User: The target is 2-amino-4-hydroxy-6-hydroxymethyldihydropteridine pyrophosphokinase from Weeksellaceae: MSQHEATLLLGSNLGDRKINIEVALRRIETEVGVIIEKTDLIITDPVEFDSNNFFCNIAVLIKTQYSPKKLLNLLKTIEREMGRAKDTLIAGGYQDRIIDIDIVLYNGLRFYCKDLEIPHQKHMYERDFSRRLLDALIKHKKQ

The starting binder is a nanobody, numbered sequentially: EVQLVESGGGVVQPGGSLRLSCVASRILLRDVPTAWYRQTPGNQRDWLATINTVGNTAYADSVKGRFTVSRDNAKNTVYLQMNSLRPEDTALYYCRDFFHDYWGQGTLVTVSS

Here is the predicted structure of the unmutated complex.
């Protein structure tokens, strides 16, 4: 039986960020696939940020039966349903979101289309916190 | 306090079968994903199988088709059925509550003639 392996990166910068991530992980377990590894959460120190915008992030490794495009659609549905009217009231423009779920890797695939890049360019190459999480996930380390 | 206790390990001949059990106290295994790992001396723990809260399963390639993970919610127990055992399956086997990061103490499986 084919099981595809995908690396996801989750983030939250609104509300109770830890709870938001836990709710999203539960939805992934129910609707998307089987989580087989996760990192610890990383919390960005708010001293150097706008005090209302610190982040909580986690990376997970999942097994899923879904194609990259179907996987994206399922994850976008989770984001949308978790991030509804509250985002609009708080953000006023560019939205802070209750949850973001990005596909970083999918098997060894290189796949680029209008709304999906795998590997995810910013997480792979531009964001230090993402690289730390991805490295931790590969090494199976705990914080 | 939460505890996970593995049992069912032992000595078995190549080609044989064993069923491991992971019994939890103070948490319900129906509410958390449970995973099985194994470890040989000098190596990191290797993931083998996971059963999630809705009963979906995933397996490492090295054990797919030979090992089966299952859950009995009434007994608060997760099982690993191991068939067609090989000497390279000799290891200490652990279960893990994946979200809360609780581990059991391990149960030893030796596959030897």
């Amino acid at each position: 039986m084919s099981q595809h392996e995908a690396t996801l990166l989750l983030g939250s910068n609104l509300g109770d960020r830890k709870i938001n991530i836990e709710v999203a992980l539960r939805r992934i377990e129910t609707e998307v696939g089987v989580i087989i590894e996760k990192t610890d959460l990383i919390i960005t120190d708010p001293v150097e940020f706008d005090s209302n915008n610190f982040f909580c992030n986690i990376a997970v490794l999942i097994k899923t039966q879904y194609s990259p495009k179907k996987l994206l659609n399922l994850l976008k549905t989770i984001e949308r349903e978790m991030g509804r009217a509250k985002d609009t009231l708080i953000a006023g423009g560019y939205q802070d979101r209750i949850i973001d779920i990005d596909i970083v890797l999918y098997n060894g695939l290189r796949f680029y289309c209008k709304d999906l890049e795998i590997p995810h360019q910013k997480h792979m190459y531009e964001r230090d916190f993402s690289r730390r999480l991805l490295d931790a996930l590969i090494k199976h380390k705990k914080q | 306090e939460v505890q996970l206790v593995e049992s069912g390990g032992g000595v078995v001949q190549p080609g044989g079968s064993l069923r491991l059990s992971c019994v939890a106290s103070r948490i319900l295994l129906r509410d958390v994903p449970t995973a099985w790992y194994r470890q040989t001396p000098g190596n990191q723990r290797d993931w083998l199988a996971t059963i999630n809260t809705v009963g979906n399963t995933a397996y490492a390639d090295s054990v797919k088709g030979r090992f089966t993970v299952s859950r009995d919610n009434a007994k608060n127990t997760v099982y690993l059925q191991m068939n067609s055992l090989r000497p390279e399956d000799t290891a200490l086997y652990y279960c893990r509550d994946f979200f809360h990061d609780y581990w059991g103490q391990g149960t030893l499986v030796t596959v030897s003639s």

Where do they meet?

Model: Mainly along the target's strand from Val34 to Lys38 and the helix before it. In the binder's CDR2, Thr50 and Ala58 rest against target Val34, while Asn52 hydrogen-bonds to the backbone of target Glu29. CDR3 lays Phe98 along the strand, and the binder's Arg96 and framework Tyr37 engage target Glu37. All structures and outcomes here are model predictions, untested by experiment.

User: With that design as the baseline, what does F98K in CDR3 do?

Model: It ranks worse. Phe98 covers the target from Ile35 to Lys38. Lysine instead hydrogen-bonds to the Ile36 backbone and forms a salt bridge with Glu37, which apparently cannot replace the ring's broad packing.

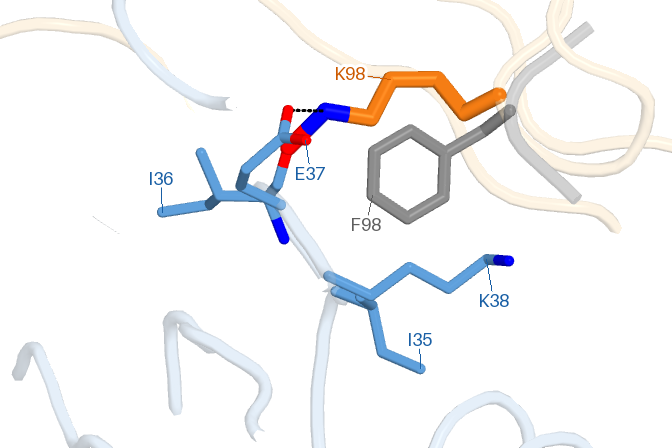
F98K beside target Ile35 to Lys38, with the old side chain gray, the new one orange and the target's residues blue. Each close-up shows one of several predicted models, with close polar atoms joined by dashes; only those that persist from model to model count as bonds in the text.

User: And T50F, in CDR2?

Model: This candidate is far less likely to bind, by the model. Thr50 sits against target Val34, and with phenylalanine there the binder has no reliable placement. The ring may be too bulky.

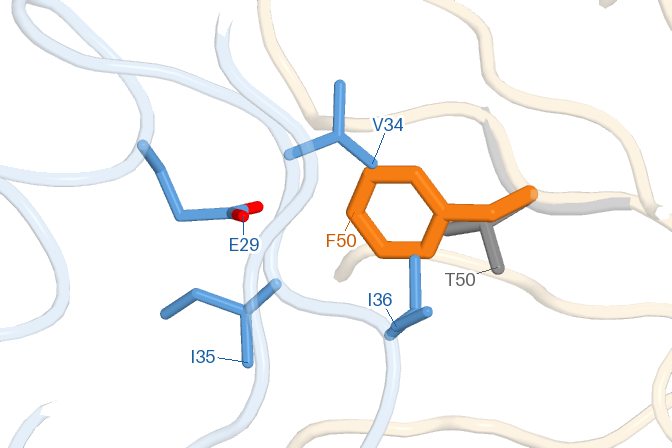
T50F overlaid on the baseline pose, near target Val34, Ile35 and Ile36.

User: How about T53I in the same loop?

Model: It is predicted to be deleterious. Thr53 only grazes target Arg26 and Glu29, whereas isoleucine presses against Glu29. The binder gains contacts through Pro33 and Asn52 but loses those of Trp47 with target Lys63, Lys64 with Met1 and Phe99 with Lys38. Its Arg96 also nears the like-charged target Lys38, so the local gain seems to cost more elsewhere.

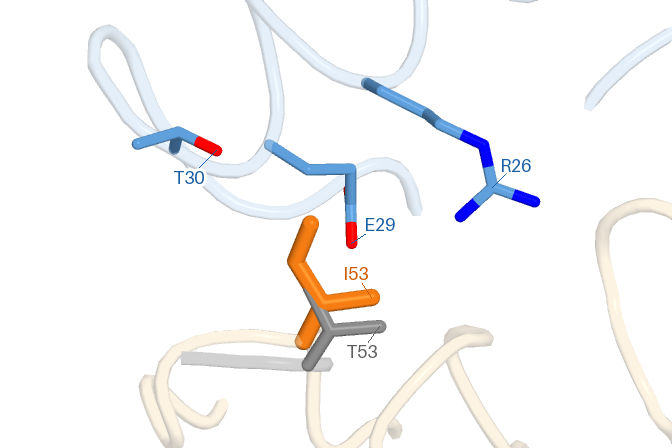
T53I with target Arg26, Glu29 and Thr30.

User: What about T53R+D101W?

Model: The pair ranks far worse, and the model cannot settle on a pose. Arginine might be repelled by target Arg26, while Asp101 in CDR3 has no steady contact to lose. Either change could be responsible.

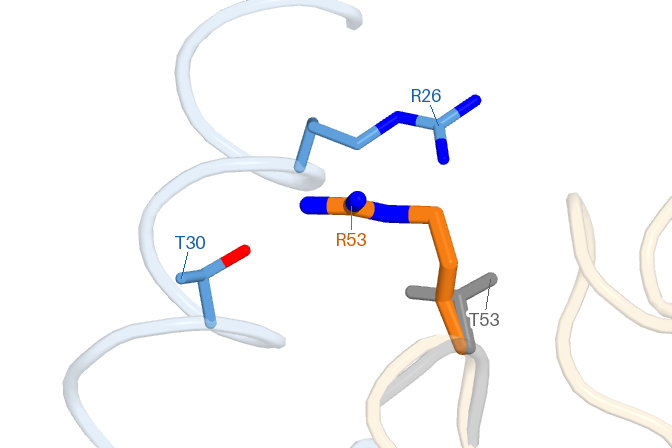
T53R overlaid on the baseline pose, near target Arg26 and Thr30.

User: How does V54F fare?

Model: It is predicted to be strongly deleterious. Val54 in CDR2 brushes target Glu29 and Thr30, and the variant's placement is uncertain. A large ring may not fit beside this helix.

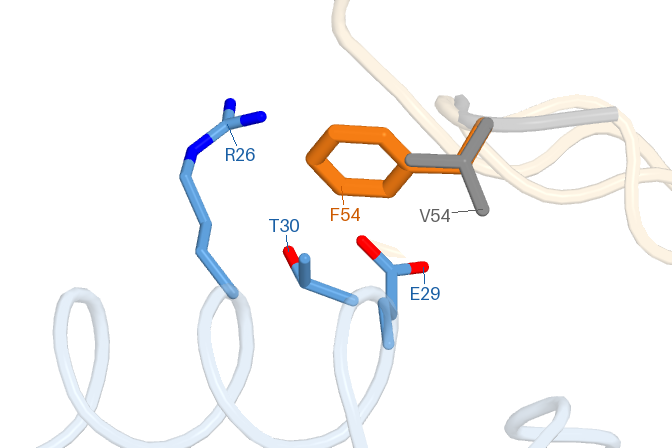
V54F with target Arg26, Glu29 and Thr30.

User: And T50I?

Model: It ranks worse, though less severely than T50F, and also lacks a dependable pose. Isoleucine should suit a hydrophobic neighbor like target Val34, so threonine's smaller size or its hydroxyl may matter.

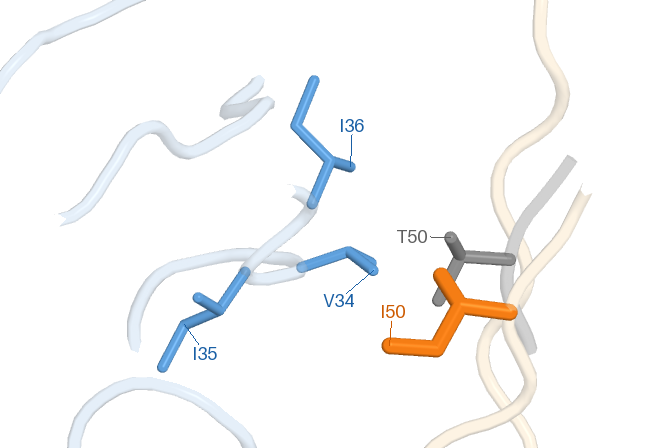
T50I with target Val34, Ile35 and Ile36.

User: What happens with N52H?

Model: Binding becomes far less likely, by the model. Asn52 hydrogen-bonds to the backbone of target Glu29, and histidine leaves no trustworthy pose. Its ring can donate a hydrogen bond too, but perhaps not with the same geometry.

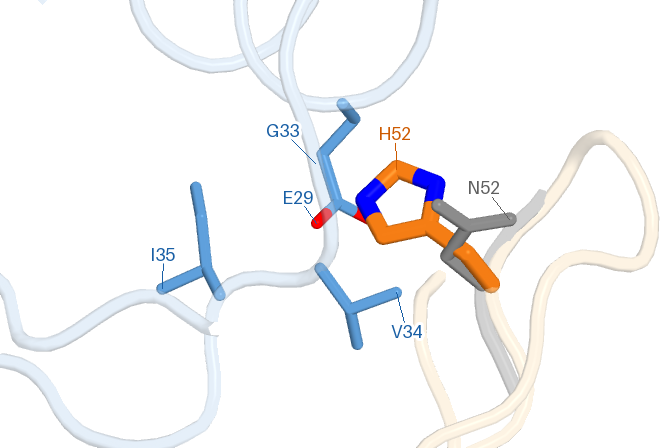
N52H overlaid on the baseline pose, near target Glu29, Gly33 and Val34.

User: What about G55D+N56R, both in CDR2?

Model: This candidate ranks better and becomes the baseline. Asn56 only skims target Glu29 and Val34, but arginine hydrogen-bonds to the backbone of Thr30. Carbonyls near a helix's end are often free to accept such bonds. Position 55 makes no steady contact before or after, and binder Lys64 loses its bond to target Met1. This comparison alone cannot separate the two changes.

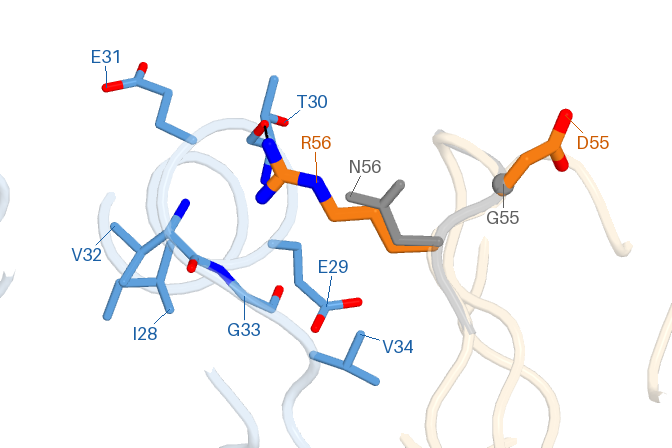
G55D+N56R with the target stretch from Ile28 to Val34.

User: How does F98L+F99E compare?

Model: It ranks worse, and the binder adopts a different pose. Phe98 had covered the target strand, and Phe99 had touched target Leu25 and Lys38. Now Leu98 meets target Glu31, and the Glu99 backbone bonds to target Lys70. The rings may jointly hold CDR3 in place.

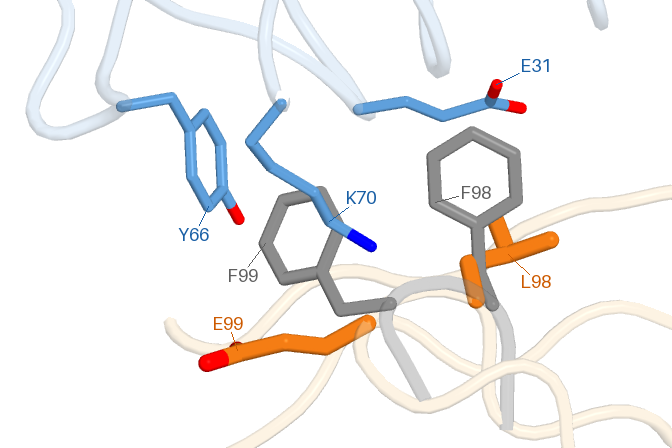
F98L+F99E with the old binder overlaid on the new pose, near target Glu31, Tyr66 and Lys70.

User: And T53Y+F99L?

Model: Together they are predicted to be strongly deleterious, with no convincing pose. Tyrosine adds bulk near target Glu29, while leucine removes the ring against target Leu25 and Lys38. Their effects cannot be told apart.

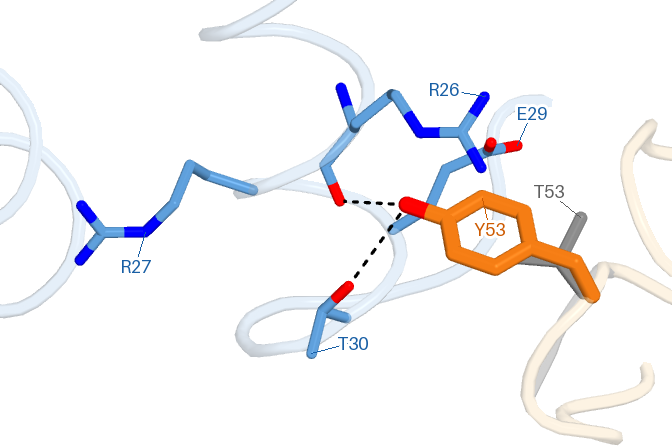
T53Y with target Arg26, Arg27, Glu29 and Thr30.

User: What does T53D+T57A do?

Model: It ranks far worse, leaving the pose unresolved. Aspartate may be repelled by target Glu29. Thr57 in CDR2 bonds to target Gln3 through its backbone, which alanine retains, so that contact offers no clear explanation.

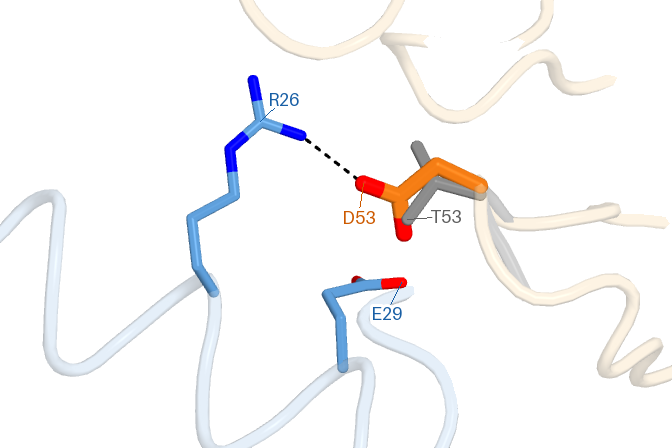
T53D with target Arg26 and Glu29.

User: How about N52W+V54S?

Model: By the model, this candidate is far less likely to bind and has no reliable placement. Tryptophan replaces the amide bonded to target Glu29, and serine shrinks a light contact with Glu29 and Thr30. The result fits N52H, though serine may contribute.

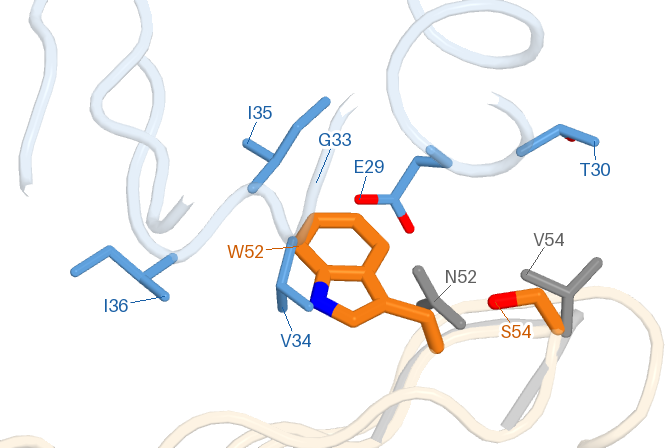
N52W+V54S overlaid on the baseline pose, near target Glu29, Thr30 and Val34.

User: What does the reversal R56N show?

Model: It ranks worse. The bond to the backbone of target Thr30 disappears, leaving faint contacts with Glu29, Thr30 and Val34. Asp55 is still present, so this isolates a benefit from Arg56, plausibly its reach.

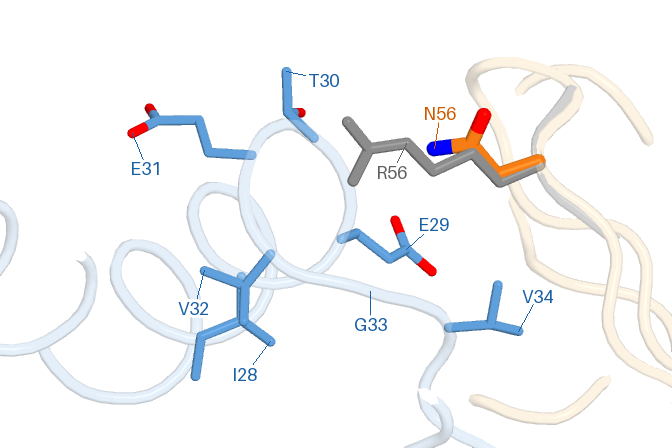
R56N with target Ile28 to Val34.

User: And T53N alone?

Model: The prediction is strongly deleterious, with no settled pose. Thr53 hardly meets target Glu29, so its contacts do not explain this. Its branched side chain might help shape CDR2, consistent with the milder loss from isoleucine, which branches similarly.

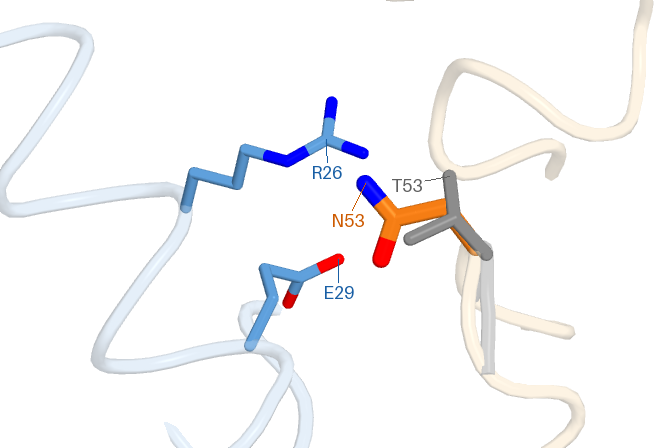
T53N overlaid on the baseline pose, near target Arg26 and Glu29.

User: What about R56H+Y59D?

Model: This pair ranks far worse, and its placement is uncertain. Histidine is probably too short to keep arginine's bond to target Thr30, but the candidate also loses Tyr59, a CDR2 ring that grazes target Gln3.

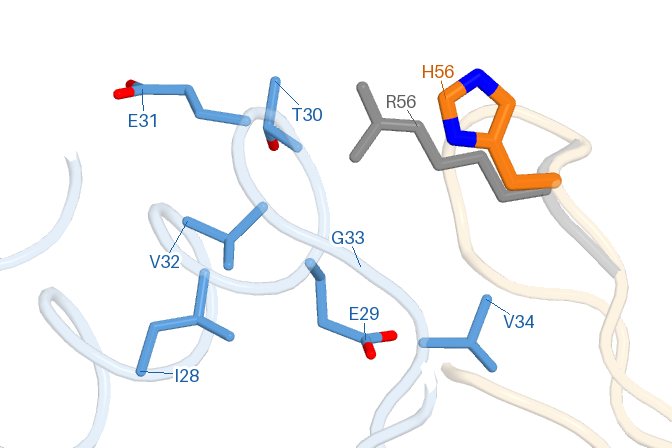
R56H overlaid on the baseline pose, near target Ile28 to Val34.

User: And R56G?

Model: Binding is far less likely, by the model, and no dependable pose emerges. Glycine has no side chain to reach target Thr30 and may also loosen the loop, which could explain a larger loss than with asparagine.

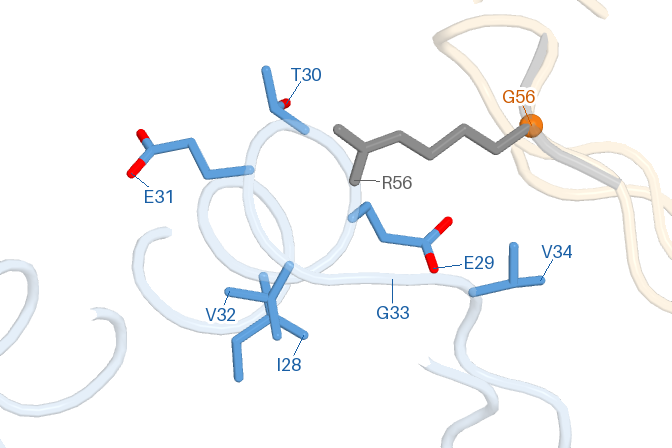
R56G overlaid on the baseline pose, near target Ile28 to Val34.

User: How does T50V+F99M do?

Model: It ranks far worse, without a credible pose. Valine keeps threonine's shape beside target Val34 but lacks the hydroxyl, and methionine replaces the ring against target Leu25 and Lys38. Either loss could matter.

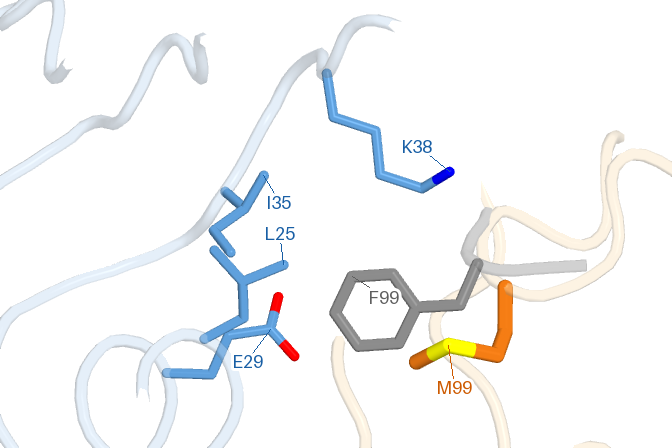
F99M with target Leu25, Glu29, Ile35 and Lys38.

User: What about F99W?

Model: It is predicted to be beneficial and is carried forward. Phe99 touches target Leu25 and Lys38, whereas tryptophan lies against Arg26 and Glu29, whose long side chains may suit its broader ring. Binder Asp101 gains a salt bridge with target Lys38, although binder Arg96 also comes close to that positive charge.

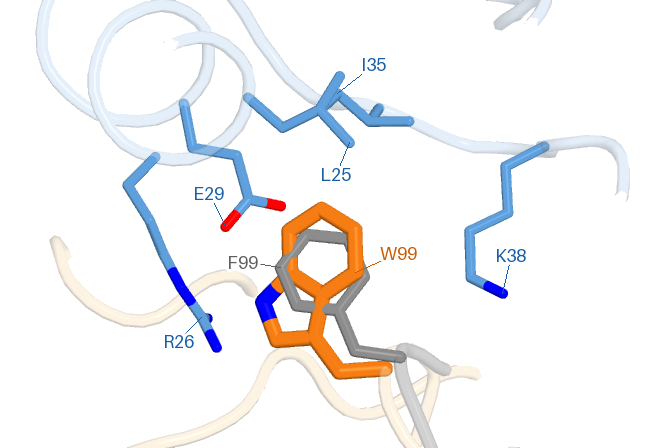
F99W with target Leu25, Arg26, Glu29, Ile35 and Lys38.

User: Which design is best overall?

Model: The one carrying G55D+N56R+F99W, which ranks far better than the start, with a moderately confident predicted interface: EVQLVESGGGVVQPGGSLRLSCVASRILLRDVPTAWYRQTPGNQRDWLATINTVDRTAYADSVKGRFTVSRDNAKNTVYLQMNSLRPEDTALYYCRDFWHDYWGQGTLVTVSS

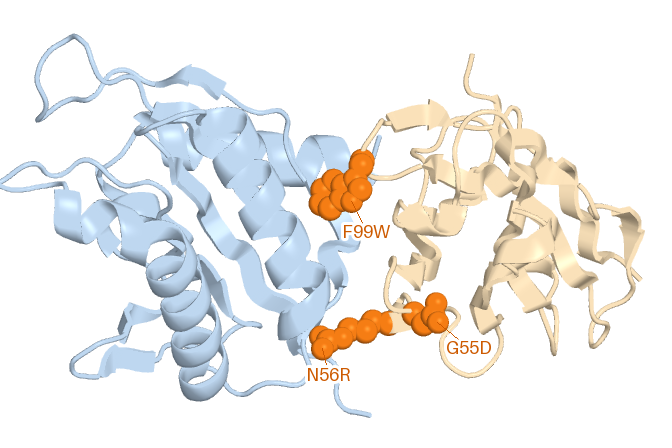
The final complex, with the target pale blue, the binder pale orange and the changed side chains as orange spheres.

User: What does this target want from a binder?

Model: The predictions favor aromatic packing from CDR3, with Phe98 along the target strand and Trp99 against the helix. In CDR2 they favor hydrogen bonds to the target backbone, from Asn52 to Glu29 and from the long Arg56 to Thr30, alongside compact Thr50, Thr53 and Val54. Asp55 has no demonstrated benefit of its own.

The binder's Tyr37 and Arg96 hold target Glu37, and its Trp47 and Ala58 flank target Lys63, though none of these is varied. Its Asp101 pairs with target Lys38 but lies near the like-charged Asp40.

The predictions argue against added bulk at binder positions 50, 52 and 54, replacing Thr53, shortening Arg56, or giving up the CDR3 rings, even for a new salt bridge.